The target was a DUF1772 domain-containing protein from the scallop Mizuhopecten yessoensis, and the binder was a nanobody (VHH), numbered sequentially along its chain. All structures and binding outcomes described here came from computation, and none was measured.

Target sequence: MEKEMVGEICKVSATAFCGLFAGSALGSNYTTMPALMKIEDTSALRVGWKHHFLLGAKMMPCLALGSMLSGGVACYLDNTDAKYYWLAGAGCMAFILPYTKAVMLSDIHKLLKDDVIEERGADWVRENINTWDKRHFVRSMASTVGFGIFLYALYNRK

Starting nanobody: DVQLVESGGGLVQPGGSLRLSCAASGDTSGLSDMGWYRQAPGKQRELVATISPLGSTEYADSVKGRFTISRDNAKNTVYLQMNSLRPEDTAVYYCNAEVEGGYLDIDDYWGQGTLVTVSS

The site was a largely helical surface where the target's basic K101, K110, K113 and R120 lay alongside nonpolar L105 and polar S106 and H109. The starting design met it with many acidic side chains. Each mutant was compared with the template, the best design up to that point.

## Mutant 1: I106T

Swapping in I106T gave a weaker predicted binder. In CDR3, the isoleucine had packed against the target's L105 and H109. Threonine is smaller and more polar, so it probably covered that patch less well, although the mutant had no reliable pose to inspect.

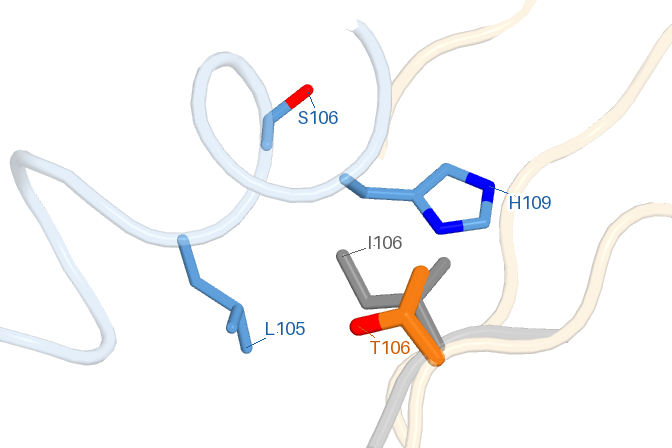
I106T on the template's pose near target L105, S106 and H109, with the old side chain gray, the new orange and the target's residues blue. Dashes in these pictures mark polar contacts in a single prediction; the text goes by what most predictions agree on, which may be fewer bonds.

## Mutant 2: E98Q, G101Y, Y103D

With E98Q, G101Y and Y103D, predicted affinity fell below the template's. In CDR3, E98 had hydrogen-bonded to target S106 and paired with K110, G101 had grazed K101, and Y103 had rested on L97. Charge, flexibility and packing changed together, and no single mutation could be blamed for the uncertain pose.

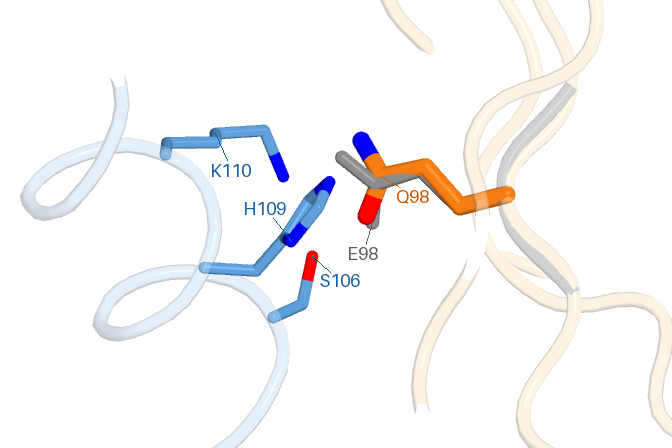
E98Q, overlaid on the template's pose, beside target S106, H109 and K110.

## Mutant 3: E98P, L104K, D108L

The combination of E98P, L104K and D108L registered a drop in computed affinity. It removed the acids paired with target K110 and K113 and put a charge where leucine had touched target L105. Any of these might explain why no clear pose emerged.

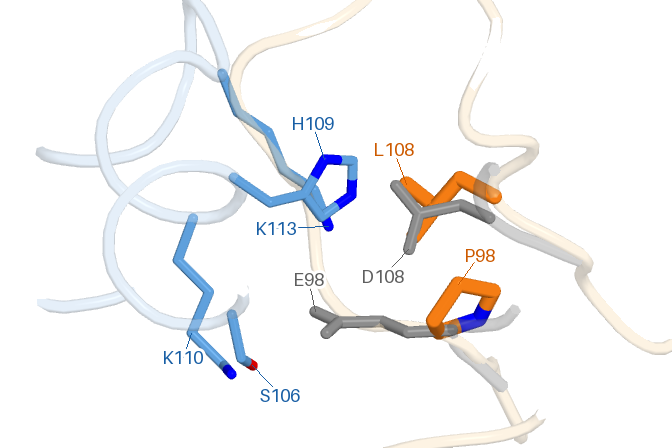
E98P and D108L, overlaid on the template's pose, with target S106, H109, K110 and K113.

## Mutant 4: D33S, T50G, E98G

The D33S, T50G, E98G variant was expected to be less able to bind. D33 in CDR1 and E98 had both engaged target S106 and K110, while T50 in CDR2 had only brushed R120. Shortening all three probably left too little to reach the helix, and the pose became uncertain.

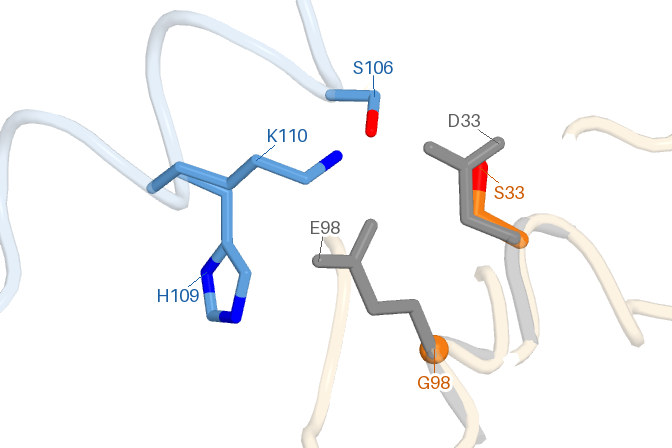
E98G and D33S, overlaid on the template's pose, near target S106, H109 and K110.

## Mutant 5: E98D, I106L, D108E

Introducing E98D, I106L and D108E weakened predicted binding. All three originals had contacted target H109. The replacements kept their chemical class but altered reach or branching, and the lack of a dependable pose suggested that geometry mattered here.

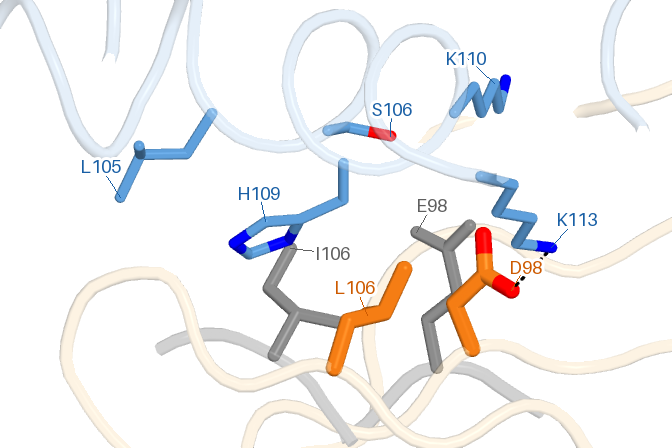
E98D and I106L with target L105, S106, H109, K110 and K113.

## Mutant 6: D33A, E100D, Y103H

For D33A, E100D and Y103H, modelled affinity was diminished. Alanine could not repeat D33's bonds to target S106 and K110, aspartate shortened the acid paired with K101, and histidine offered L97 a smaller ring. With no trustworthy pose, these effects could not be separated.

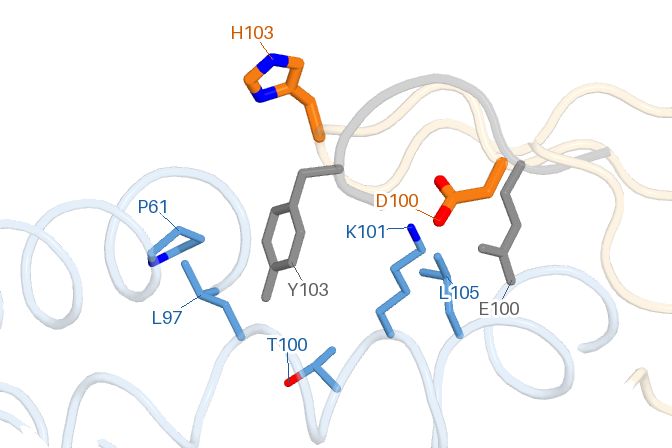
E100D and Y103H with target P61, L97, T100, K101 and L105.

## Mutant 7: T50I, L104F, D105E

T50I, L104F and D105E together raised computed affinity and were carried into a new template. Where L104 had packed only on target L105, phenylalanine also reached L97, T100 and K101. Binder I50 lightly touched K110 as well as R120, and E105 stayed as marginal as D105. The ring's broader packing was a plausible contributor, but it was never tested alone.

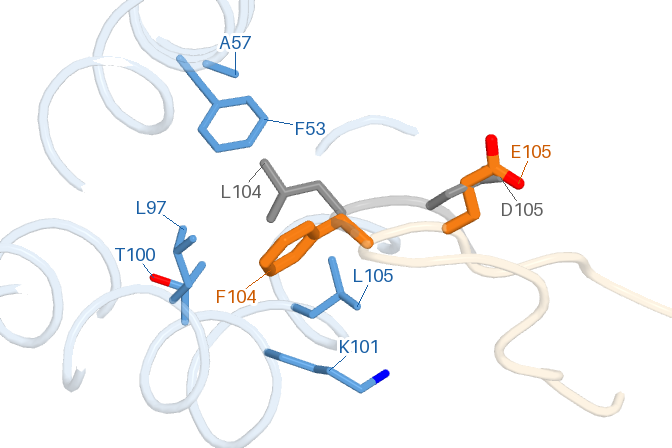
L104F and D105E among target F53, A57, L97, T100, K101 and L105.

## Mutant 8: E98R

The E98R variant was predicted to be far less able to bind. A long, positive side chain replaced the acid paired with target K110. Repulsion or crowding could account for the absence of a settled pose.

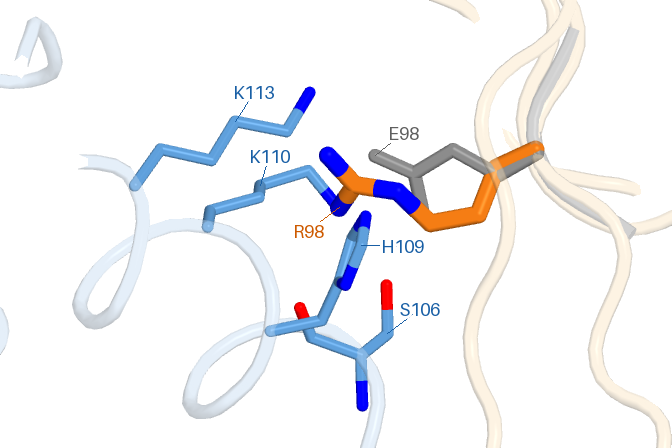
E98R, overlaid on the template's pose, near target S106, H109, K110 and K113.

## Mutant 9: D33F, E58G, E98N

Substituting D33F, E58G and E98N produced a much weaker predicted binder. Both acids facing target K110 disappeared, as did CDR2's E58, which had paired with R120 and hydrogen-bonded to W124. These losses, or the bulky ring beside S106, may have left the pose unresolved.

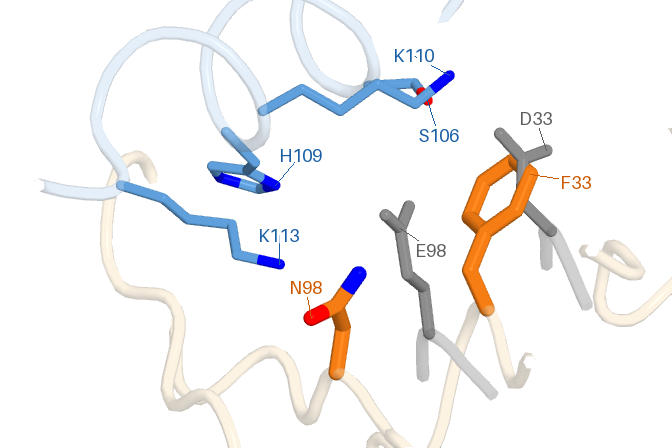
D33F and E98N with target S106, H109, K110 and K113.

## Mutant 10: E58D, E98D, D107R

Under E58D, E98D and D107R, modelled affinity fell sharply, and no pose was convincing. The shortened acids may have fallen short of target R120 and K110. Binder D107 had made no steady contact, but arginine there added positive charge near a basic site.

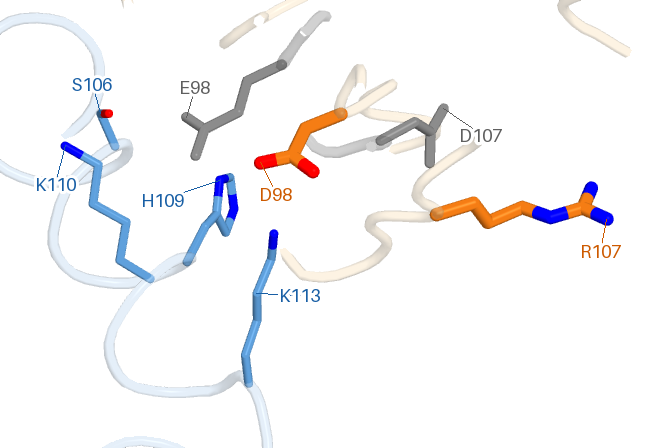
E98D and D107R with target S106, H109, K110 and K113.

## Mutant 11: D33N

D33N registered a rise in computed affinity and entered the template. Asparagine gave up the salt bridge to target K110, kept a hydrogen bond to S106 and added one to that residue's backbone. An amide can donate hydrogen bonds where a carboxylate only accepts them, which may explain the gain.

The pose also shifted. Binder S32 now hydrogen-bonded to target H109, I50 packed on K110, and binder L54 met A102. The framework's Y37 lost target E119 and R120, and Q44 lost E118.

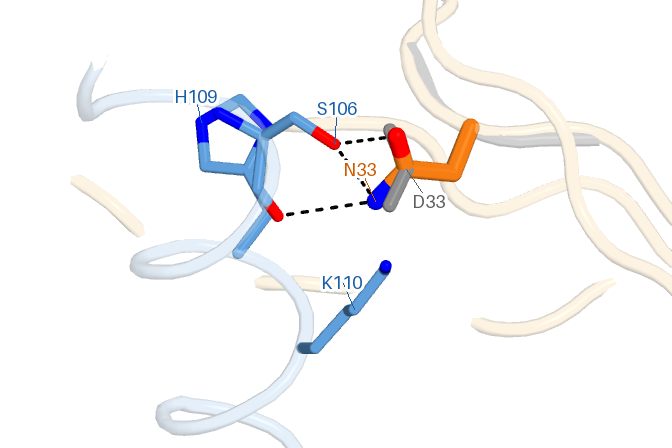
D33N with target S106, H109 and K110, the old binder laid onto the new pose.

## Mutant 12: E98Q

The E98Q variant was expected to bind better and became the template. In the shifted pose, E98 had paired with target K113, and glutamine traded that for a hydrogen bond to the backbone of H109. Binder Y37 regained target E119, F104 gained packing on L105, and D108 was no longer close to the like-charged E119. The same mutation had appeared in mutant 2, so its value apparently depended on the pose or on the accompanying mutations.

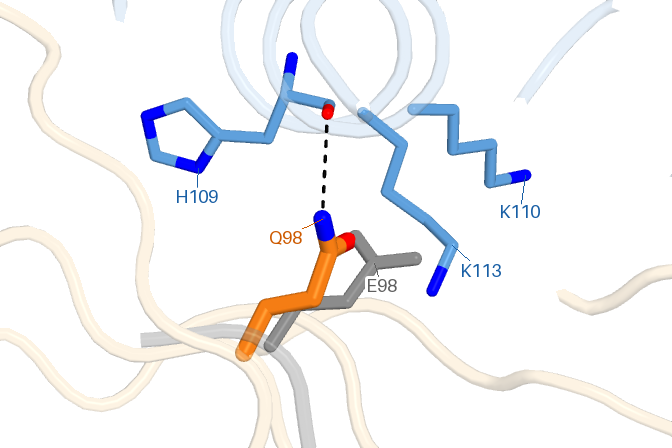
E98Q with target H109, K110 and K113.

## Mutant 13: S32T

Swapping in S32T left a far weaker predicted binder. Like serine, threonine at this CDR1 position hydrogen-bonded to target H109 and packed against it, so the contacts did not explain the loss.

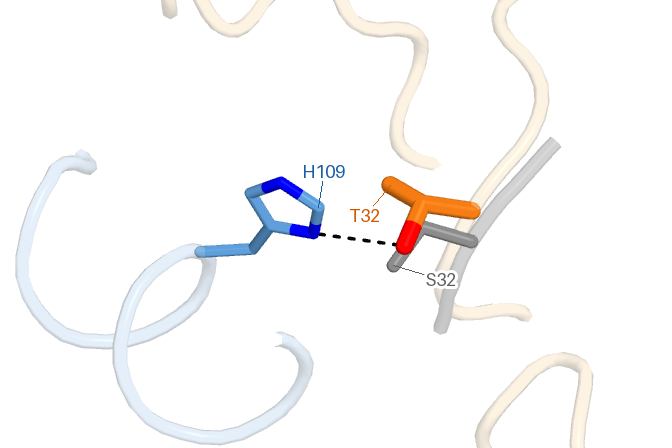
S32T beside target H109.

## Mutant 14: S52Y

With S52Y, predicted affinity dropped steeply. This CDR2 serine had only skimmed target S106. The mutant had no reliable pose, perhaps because there was no room for an aromatic ring.

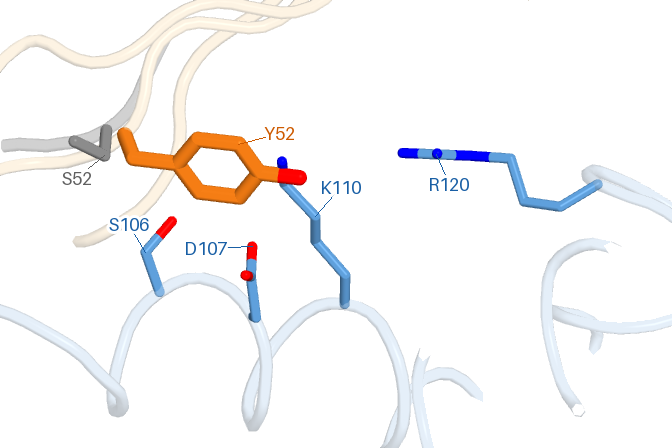
S52Y, overlaid on the template's pose, near target S106, D107, K110 and R120.

## Mutant 15: E100T

E100T registered a decline in computed affinity. The glutamate, by now hydrogen-bonded to target H109, gave way to a threonine that merely packed against it. The shorter side chain probably could not reach far enough to keep the bond.

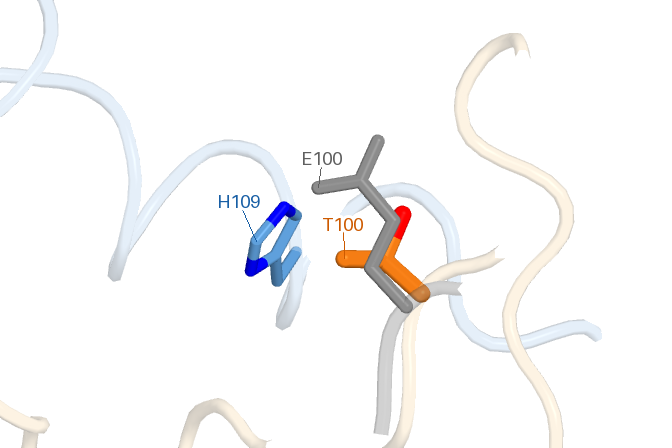
E100T beside target H109.

## Mutant 16: N33S

The N33S variant was expected to bind far less well, and its pose was uncertain. Asparagine had engaged both the side chain and the backbone of target S106, a double contact that serine's short hydroxyl probably could not reproduce.

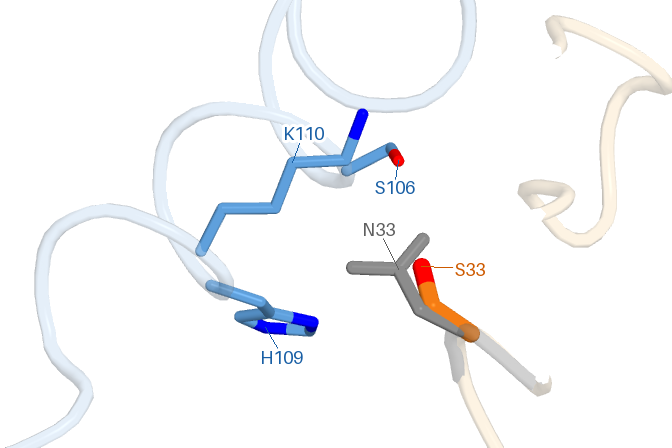
N33S, overlaid on the template's pose, near target S106, H109 and K110.

## Mutant 17: S32L

Introducing S32L greatly weakened predicted binding and left no clear pose. Leucine lacks the hydroxyl that had bonded to target H109. Since threonine had kept that bond and also fared badly, added bulk was the likelier common cause.

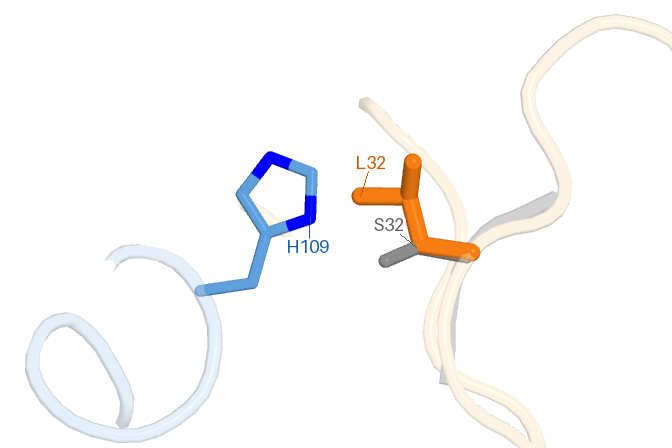
S32L, overlaid on the template's pose, beside target H109.

## Mutant 18: N33H, E100H, I106V

For N33H, E100H and I106V, modelled affinity was much diminished. Rings replaced the side chains bonded to target S106 and H109, while valine trimmed the one packed on H109 and L112. No dependable pose showed which change mattered most.

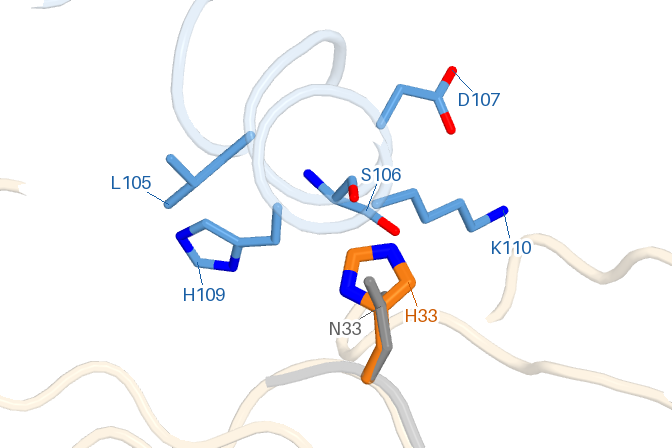
N33H, overlaid on the template's pose, near target L105, S106, D107, H109 and K110.

## What the target favored

Mutant 12 was the best design overall, carrying D33N, T50I, E98Q, L104F and D105E. It was predicted to bind far better than the starting nanobody, with moderate confidence in its interface.

Final nanobody: DVQLVESGGGLVQPGGSLRLSCAASGDTSGLSNMGWYRQAPGKQRELVAIISPLGSTEYADSVKGRFTISRDNAKNTVYLQMNSLRPEDTAVYYCNAQVEGGYFEIDDYWGQGTLVTVSS

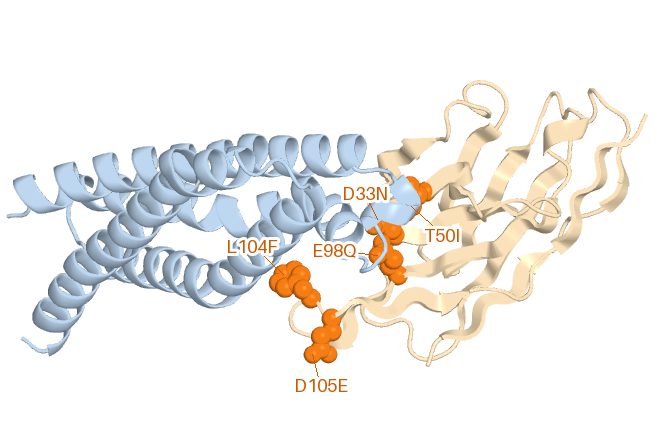
The whole final complex, with the target pale blue, the binder pale orange and the side chains that differ from the start as orange spheres.

The predictions favored precise hydrogen bonding to the helix bearing target S106 and H109. This called for amides at binder positions 33 and 98 to meet the backbone, with a small serine at 32 and a long glutamate at 100 bonding to H109. Although the site was basic, both amides outperformed the acids they replaced.

Nonpolar packing flanked this center. Binder F104 lay against target F53, L54, A57, L105 and L112, while I106 covered H109 and L112, I50 met K110, and binder L54 met A102. Acids persisted at binder E58, paired with K110 and R120, and at D108, paired with K113 though close to the target's acidic D115. Framework Y37 hydrogen-bonded to target E119.

The predictions argued against extra bulk at binder positions 32 and 52, serine at 33, arginine at 98, and threonine at 100 or 106.